# Substitutions in an antibody against a bacterial cupin

A tryptophan on a β-strand stands out among the charged side chains and loops of this site on the target, a cupin type-2 domain-containing protein from Pseudomonadota. The binder is an antibody Fv. All structures and outcomes here are computed predictions, untested by experiment.

Target sequence: MTVVAHADQQREEWRAGVISRMQISALNGATQLCIFEQWLQPEAGPPTHWHPVEEVLTVLSGEAEMWIDEKHVVLAGGQSLIVAARQKHGFRNVGSGTLHVHAVLAAPIFEATFDGSAEPVRRWIPRQPGPNQAIGSIRQLR

Starting design: VH: QITLKESGPTLVKPTQTLTLTCTVSGFSLTSYGVNWIRQPPGKALEWLGVIYPKGGKVYNAAFMSRLTITKDNSKNQVVLTMNNMDPVDTATYYCARFEHSRYSITMDYWGQGTLVTVSS VL: DIQMTQSPSSLSASVGDRVTITCKASQDIYYMLAWYQQKPGKAPKLLIYDASKRFTGVPDRFSGSGYGTDFTFTISSLQPEDIATYFCQQLKLTPYTFGQGTKLEIK

The predicted pose of the binder on its target:
């Protein structure tokens, strides 16, 4: 049984005005989901991007404009948006205070492809020890 | 036609306060932010700060103790104020439109710049 | 702050040559990089944004590529009017820092 205390986890600025904190991922034992939260300054937010998996975005406090393709909506605390796999979307803080959002992705790591970028951004991939070790050779299984 | 134009004094004495005005045309300050950037003679550009459409501000930490950016949306003006000028602050000062769209972030249109000399 | 290091610092080439300038970021900036052209006494002009997209009105001979920390700017066939200094800029984190520039001259 694994219990994760979120308050002890590091906050990171992923882009200007967007602070993120990993809650659950492959780094702490998840195999099918990752969960994170973000604090966004007024007018900050990710531009249009997509994930290879489904995402649920929930506003905990503040006001977010969220868009999927050409449609948009403003969400406030207590509301969630379902983003299907590979659906282009983004969001932005349209309030005057800090926007606090919670996100769930249907994969144990974060992966996002931003519109116009050839490469995805990936996060929370577990580090693997190299096979450089002293204990003899590791044989491939057939 | 999108334009930005910097105006203000070209000579400032050490310790004085610099005030520069960026007057914009062809777009609304309620839709686009404005950056201030400077270029000391023969040196790299330095980003000073930005004011967003809704009035949020972000400053370069190296300058934030003496830097203020304000705006008046109805006058199409963005104002840079920098206290306690020093000869090392001699530079060409630019304002630039901040495109912060749903797709990308750019500084797409720049003013021609204004040279500010700080000397006794 | 994210440092942006350009190379070379200066470059001489002939009309029609392919010119390549590189920019290295001190940390991962993904695709969040712009390229500018600046002629003496003039403001910078945006050429490339998001590492590889040409800004409106920019000729096809200008291109950019790269991801992460290593970025390349290319002029496919140098023209006389391309004499300028070229800068990169990262747009991932404030302060939005610039490279030191590459001065391009025609032989």
């Amino acid at each position: 049984m694994t219990v994760v205390a979120h308050a002890d986890q590091q906050r990171e600025e992923w882009r200007a005005g967007v602070i993120s904190r990993m809650q659950i991922s492959a780094l702490n034992g998840a195999t099918q989901l990752c969960i994170f939260e973000q604090w966004l300054q007024p007018e900050a937010g990710p531009p249009t991007h997509w994930h290879p998996v489904e995402e649920v975005l929930t506003v905990l406090s503040g006001e977010a404009e969220m868009w999927i393709d050409e449609k948009h909506v403003v969400l406030a605390g207590g509301q969630s948006l379902i983003v299907a796999a590979r659906q282009k979307h983004g969001f932005r803080n349209v309030g005057s205070g800090t926007l606090h959002v919670h996100a769930v992705l249907a994969a144990p790591i974060f992966e996002a492809t931003f519109d116009g970028s050839a490469e995805p951004v990936r996060r929370w991939i577990p580090r693997q020890p190299g096979p450089n070790q002293a204990i003899g050779s590791i044989r491939q299984l057939r | 036609q999108i334009t930005l134009k910097e105006s203000g004094p070209t000579l400032v004495k050490p310790t004085q306060t610099l005030t520069l005005t960026c007057t914009v045309s062809g777009f609304s300050l309620t839709s686009y932010g404005v950056n201030w950037i400077r270029q000391p003679p023969g040196k790299a550009l330095e980003w000073l700060g930005v004011i967003y459409p809704k009035g949020g501000k972000v400053y370069n930490a190296a300058f934030m103790s003496r830097l203020t950016i304000t705006k008046d949306n109805s006058k199409n003006q963005v104002v840079l104020t920098m206290n306690n000028m020093d000869p090392v602050d001699t530079a060409t000062y630019y304002c630039a439109r901040f495109e912060h769209s749903r797709y990308s972030i750019t500084m797409d249109y720049w003013g021609q710049g204004t040279l500010v000399t700080v000397s006794s | 702050d994210i440092q942006m290091t350009q190379s070379p610092s200066s470059l001489s080439a002939s009309v029609g040559d392919r010119v390549t300038i590189t920019c290295k970021a001190s940390q991962d900036i993904y695709y969040m990089l712009a390229w500018y052209q600046q002629k003496p006494g003039k403001a910078p002009k945006l050429l490339i944004y998001d590492a590889s997209k040409r800004f409106t009105g920019v000729p096809d001979r200008f291109s950019g590529s790269g991801y992460g920390t290593d970025f390349t700017f290319t002029i496919s066939s140098l023209q006389p009017e391309d004499i300028a200094t070229y800068f990169c800029q990262q747009l991932k984190l404030t302060p939005y820092t610039f490279g030191q520039g590459t001065k391009l001259e025609i032989k």

Binder residues are marked heavy or light, and numbering runs sequentially along each chain, following no antibody scheme. Each mutant is made from the working design, the best so far, and compared with it.

## Heavy His100 to Ile

Should heavy His100 to Ile go into affinity maturation? No; it is predicted to undermine binding severely. The backbone of this CDR-H3 histidine hydrogen-bonds to target Arg92, whereas the mutant cannot be placed reliably on the target. Isoleucine has the same backbone atoms, so its branched, nonpolar side chain may be disturbing the loop. Histidine stays.

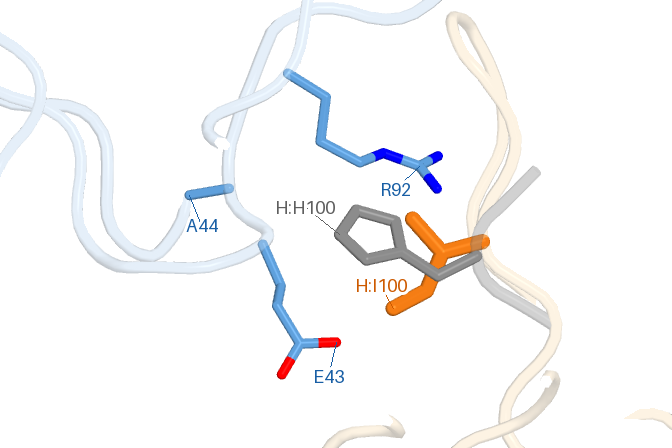
Heavy His100 (gray) to Ile (orange), overlaid on the earlier pose, with target Glu43, Ala44 and Arg92 in blue. Throughout, dashed lines are the polar contacts of just the one model drawn; the text goes by what most predictions agree on, which may be fewer bonds.

## Light Tyr30 to Glu

Is light Tyr30 to Glu an upgrade over the working design? Yes, predicted binding improves, and the substitution is carried forward. In CDR-L1, tyrosine rests against target Val121 and hydrogen-bonds to target Arg123. Glutamate keeps the packing and forms a salt bridge with that arginine. Pairing the charges apparently outweighs a lost hydrogen bond from light Tyr67 to the backbone of target Pro120.

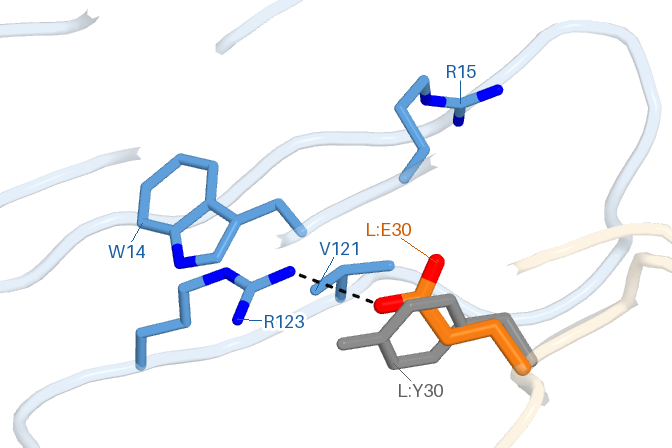
Light Tyr30 to Glu, with target Arg15, Val121 and Arg123.

## Heavy Arg102 to Val

Before heavy Arg102 to Val goes on an order sheet, does it hurt binding? Yes, modelled binding suffers badly. This CDR-H3 arginine forms a salt bridge with target Glu65, lies against target Trp67, and hydrogen-bonds through its backbone to target Thr48. Short, uncharged valine probably cannot replace that reach, and the mutant yields no dependable complex.

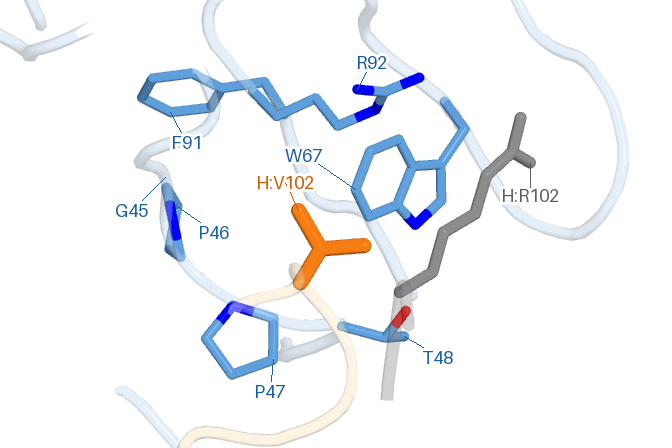
Heavy Arg102 to Val, with target Thr48, Trp67 and Arg92.

## Heavy Pro53 to Ala

Does heavy Pro53 to Ala belong in affinity maturation? It is optional; predicted binding seems unaffected. Either residue at this CDR-H2 position only grazes target Glu43, which may explain the tolerance. Heavy His100 loses a hydrogen bond to that glutamate's backbone at no evident cost. The working design keeps proline.

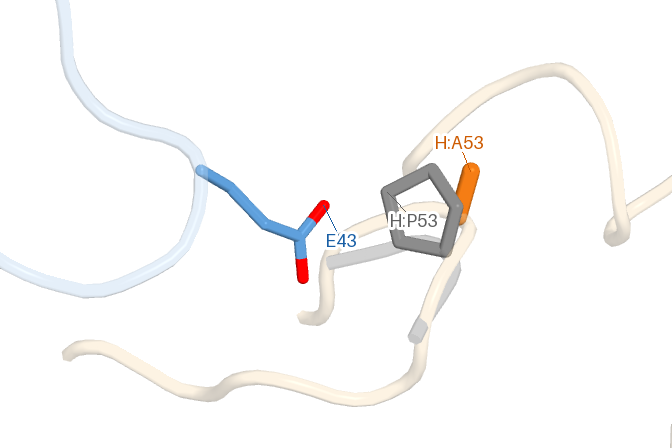
Heavy Pro53 to Ala, with target Glu43.

## Light Tyr31 to Phe

Is light Tyr31 to Phe an upgrade? No, it is a downgrade in computed binding. Both rings sit against target Phe114 and Ser117, but phenylalanine lacks the hydroxyl, and the hydrogen bond from this CDR-L1 position to target Arg15 disappears. That loss likely explains the decline, even though light Tyr67 regains its bond to the backbone of target Pro120.

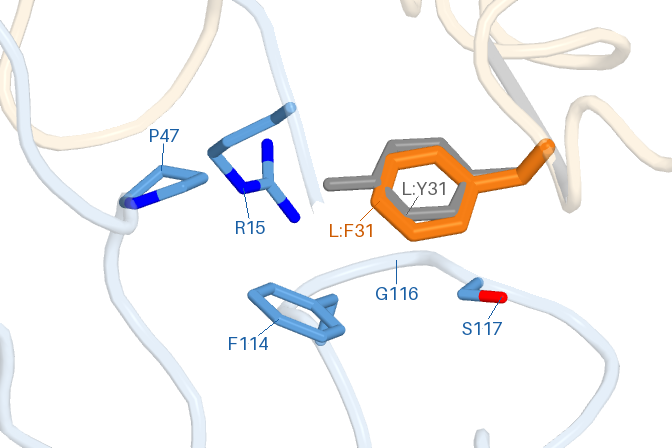
Light Tyr31 to Phe, with target Arg15, Phe114 and Ser117.

## Light Leu93 to Tyr

Does light Leu93 to Tyr hurt binding? Yes, binding is expected to suffer greatly. The CDR-L3 leucine nestles against target Glu13 and Arg15, whose charged tips sit on hydrocarbon stems. With tyrosine, the antibody's position becomes uncertain. The larger, rigid ring may not fit where leucine does.

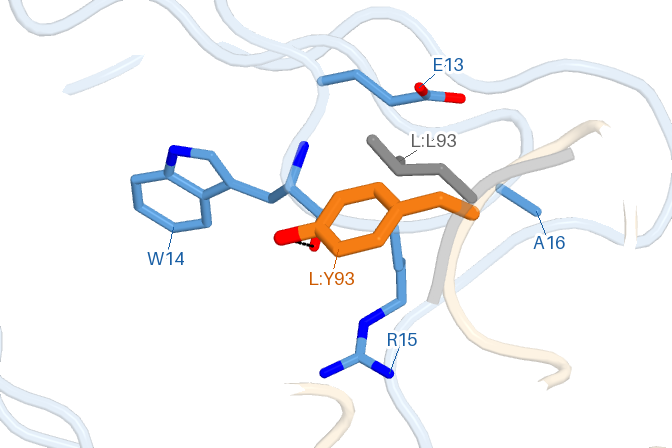
Light Leu93 to Tyr, with target Glu13, Trp14, Arg15 and Ala16.

## Heavy Tyr103 to Arg

Should heavy Tyr103 to Arg go into affinity maturation? No; in this working design it sharply undermines predicted binding. The CDR-H3 tyrosine leans on target Thr48 and Asp115. Arginine could in principle pair with the aspartate, yet no convincing complex emerges. Losing the ring's packing may be more than this interface can absorb.

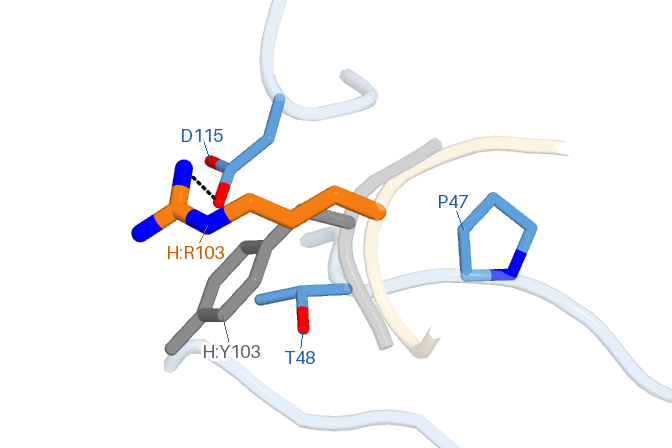
Heavy Tyr103 to Arg, with target Pro47, Thr48 and Asp115.

## Heavy Glu99 to Asn

Is heavy Glu99 to Asn an upgrade? Yes, modelled binding improves, and asparagine joins the working design. Neither residue at this CDR-H3 position touches the target consistently, so contacts do not explain the gain. Removing a negative charge might help the loop settle, but that is conjecture.

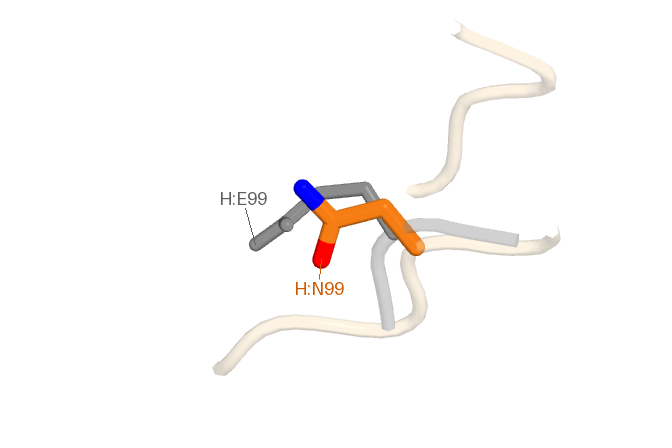
Heavy Glu99 to Asn, with no target residue near enough to draw.

## Light Asp50 to Tyr

Before light Asp50 to Tyr is ordered, does it hurt binding? Yes, predicted binding falls steeply. The CDR-L2 aspartate lies against target Gly116, while the mutant finds no well-defined placement. Glycine lets a neighbor come close to the backbone, so there may be little room for a bulky ring.

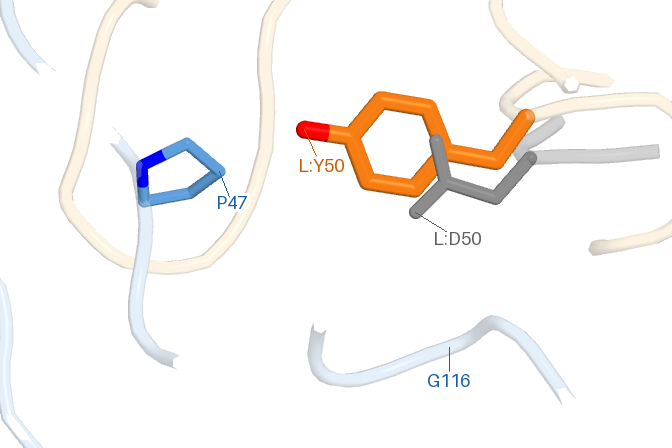
Light Asp50 to Tyr, with target Pro47 and Gly116.

## Heavy Arg102 to Leu

Should affinity maturation include heavy Arg102 to Leu? No; computed binding is far weaker, and the bound arrangement is left in doubt. Leucine offers a hydrophobic surface that might suit target Trp67, but it cannot reproduce arginine's salt bridge with target Glu65. Hydrophobicity alone appears insufficient here.

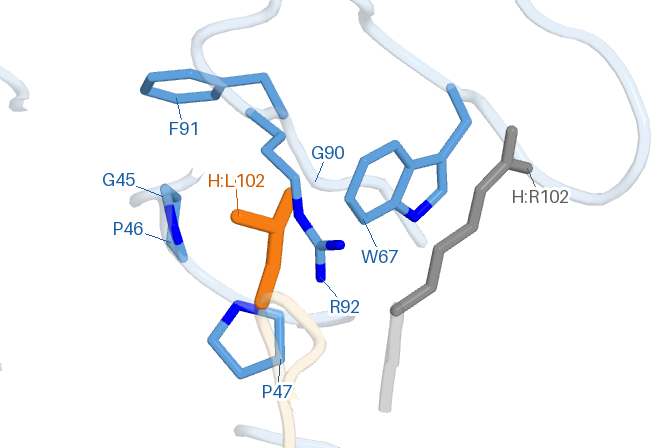
Heavy Arg102 to Leu, overlaid on the earlier pose, with target Pro47, Trp67 and Phe91.

## Light Tyr31 to Leu

Is light Tyr31 to Leu an upgrade? No, it is a large downgrade in predicted binding. Tyrosine hydrogen-bonds to target Arg15 and covers target Phe114, Gly116 and Ser117; leucine gives no trustworthy complex. Since phenylalanine costs less, the flat ring and the hydroxyl probably each contribute.

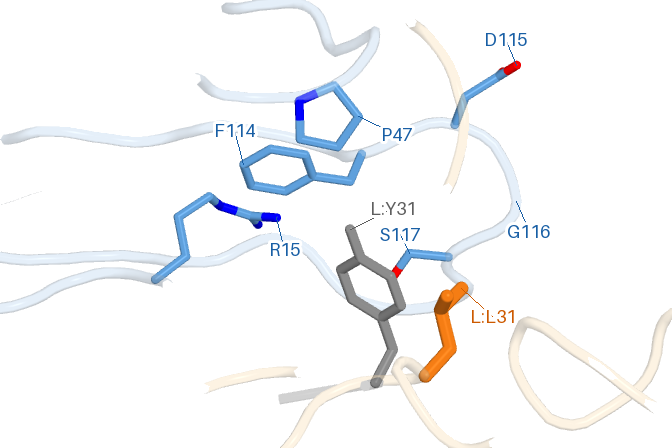
Light Tyr31 to Leu, with target Arg15, Phe114, Gly116 and Ser117.

## Heavy His100 to Gln

Does heavy His100 to Gln hurt binding? No, it is predicted to be essentially neutral. Glutamine retains the hydrogen bond from its own backbone to target Arg92, but gives up histidine's packing there and its bond to the backbone of target Glu43. Set beside isoleucine, this suggests that a polar side chain without branching near the backbone is enough. Histidine remains.

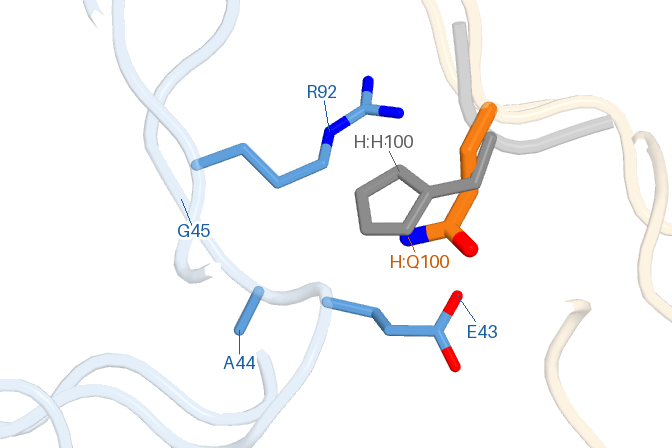
Heavy His100 to Gln, with target Glu43, Ala44 and Arg92.

## Heavy Arg102 to Tyr

Should heavy Arg102 to Tyr go into affinity maturation? No; it is expected to weaken binding drastically. An aromatic ring might stack on target Trp67, but the mutant has no reliable fit. Like valine and leucine, tyrosine lacks the flexible reach and positive tip that seem to let arginine engage both that tryptophan and target Glu65.

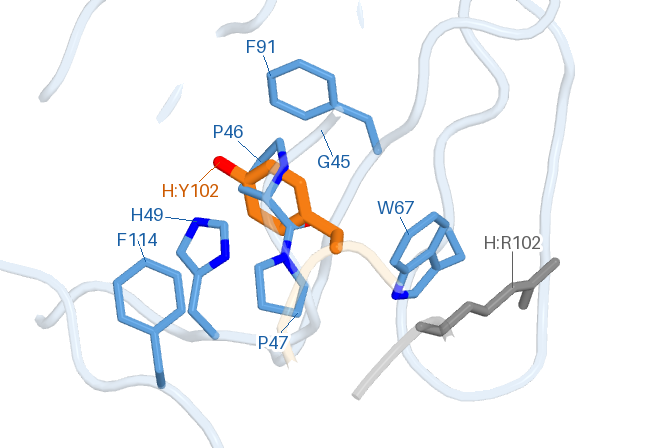
Heavy Arg102 to Tyr, overlaid on the earlier pose, with target His49, Trp67 and Phe114.

## Heavy Tyr103 to Thr

Is heavy Tyr103 to Thr an upgrade? No, it is a steep downgrade in modelled binding. Where tyrosine presses against target Thr48 and Asp115, the smaller threonine only brushes them and target Pro47. Light Lys53 loses its hydrogen bond to the backbone of target Asp115, and light Lys92 comes near the like charge of target Arg123. A new salt bridge from light Glu30 to target Arg15 apparently cannot compensate.

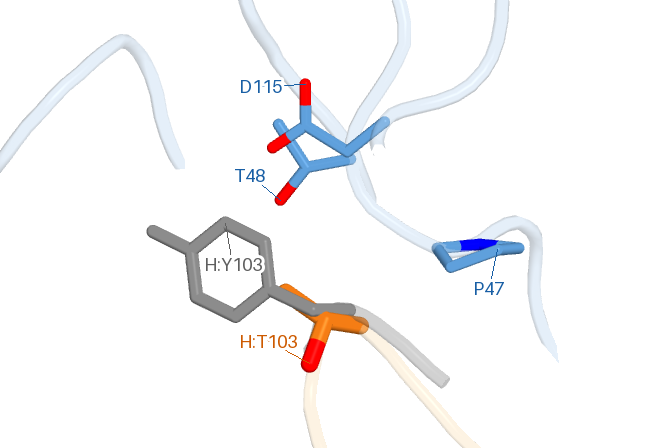
Heavy Tyr103 to Thr, with target Pro47, Thr48 and Asp115.

## Heavy Gly56 to Tyr

Before heavy Gly56 to Tyr is ordered, does it hurt binding? No, it is predicted to help, and it is carried forward. Glycine in CDR-H2 scarcely reaches target Glu43. Tyrosine lies against target Gln41 and Pro42, and its backbone hydrogen-bonds to that glutamate.

Nearby, heavy Tyr52 gains a hydrogen bond to target Gln41, the heavy Gly55 backbone bonds to target Glu43, and heavy His100 meets target Ala44. Aromatic rings often pack well against proline, and this one may seat the antibody more snugly along the target loop.

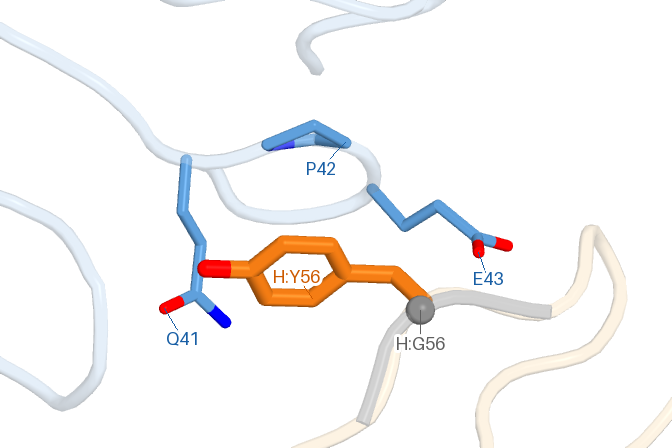
Heavy Gly56 to Tyr, with target Gln41, Pro42 and Glu43.

## Heavy Tyr103 to Arg, alongside heavy Tyr56

Should heavy Tyr103 to Arg enter affinity maturation on the present working design? It is optional; predicted binding is about unchanged. Arginine trades tyrosine's packing on target Thr48 and Asp115 for a salt bridge with that aspartate. Heavy Tyr56 gains packing against target Glu43, while hydrogen bonds vanish from heavy Tyr52 to target Gln41 and from heavy Lys54 to the target Val94 backbone.

The same substitution is very costly before heavy Asn99 and Tyr56 arrive. They may cushion it, though neither can be credited alone. Tyrosine stays.

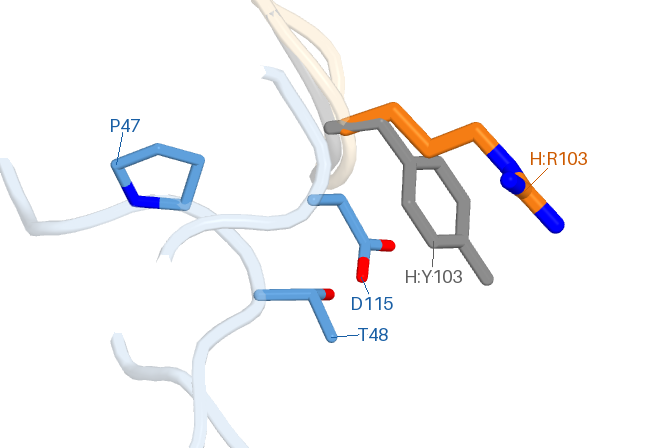
Heavy Tyr103 to Arg, with target Pro47, Thr48 and Asp115.

## Light Lys92 to Leu

Is light Lys92 to Leu an upgrade? No, it is a sideways move in computed binding, so lysine remains. This CDR-L3 position keeps its backbone-to-backbone hydrogen bond with target Ala16. Leucine adds packing against target Arg15, but light Tyr31 loses its hydrogen bond to that arginine and light Met32 its packing there. Heavy Tyr56 settles against target Glu43, while heavy Tyr52 loses its bond to target Gln41. The changes appear to cancel.

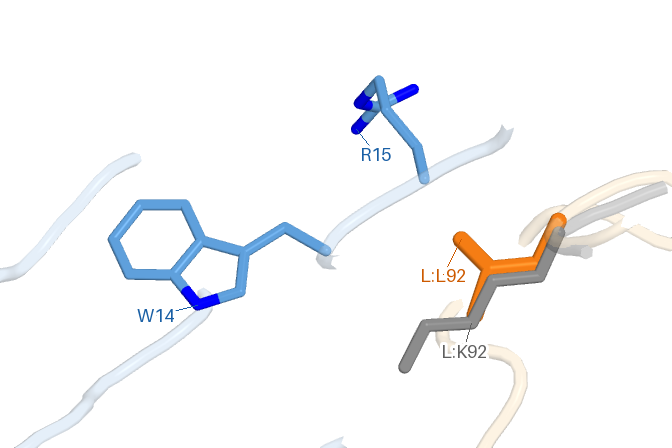
Light Lys92 to Leu, with target Trp14 and Arg15.

## The resulting design

The best design combines light Tyr30 to Glu, heavy Glu99 to Asn and heavy Gly56 to Tyr. It is predicted to bind far better than the starting antibody, with a confidently modelled interface.

Final design: VH: QITLKESGPTLVKPTQTLTLTCTVSGFSLTSYGVNWIRQPPGKALEWLGVIYPKGYKVYNAAFMSRLTITKDNSKNQVVLTMNNMDPVDTATYYCARFNHSRYSITMDYWGQGTLVTVSS VL: DIQMTQSPSSLSASVGDRVTITCKASQDIEYMLAWYQQKPGKAPKLLIYDASKRFTGVPDRFSGSGYGTDFTFTISSLQPEDIATYFCQQLKLTPYTFGQGTKLEIK

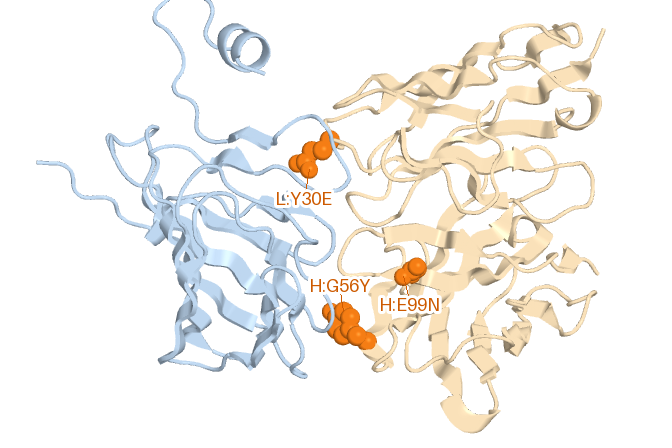
The whole final complex, with the target pale blue, the binder pale orange and the side chains changed from the start as orange spheres.

## What this target wants from a binder

On the heavy chain, the predictions favor arginine at 102, spanning target Trp67 and Glu65, and a polar histidine or glutamine at 100 beside target Arg92. They favor tyrosine at 56 against target Gln41 and Pro42, and tyrosine at 103 against target Thr48 and Asp115. Asparagine is preferred to glutamate at 99, for reasons the contacts leave open.

On the light chain, they favor glutamate at 30 opposite target Arg123, and tyrosine at 31, with its ring on target Phe114 and its hydroxyl toward target Arg15. Leucine suits 93 and a compact aspartate suits 50. Light 92, which bonds through its backbone, and the peripheral heavy 53 each tolerate the substitution tried.

The predictions argue against valine, leucine or tyrosine at heavy 102, isoleucine at heavy 100, bulky tyrosine at light 50 or 93, and removing the hydroxyl or ring at light 31. At heavy 103 they disfavor threonine, and accept arginine only once the design has improved elsewhere.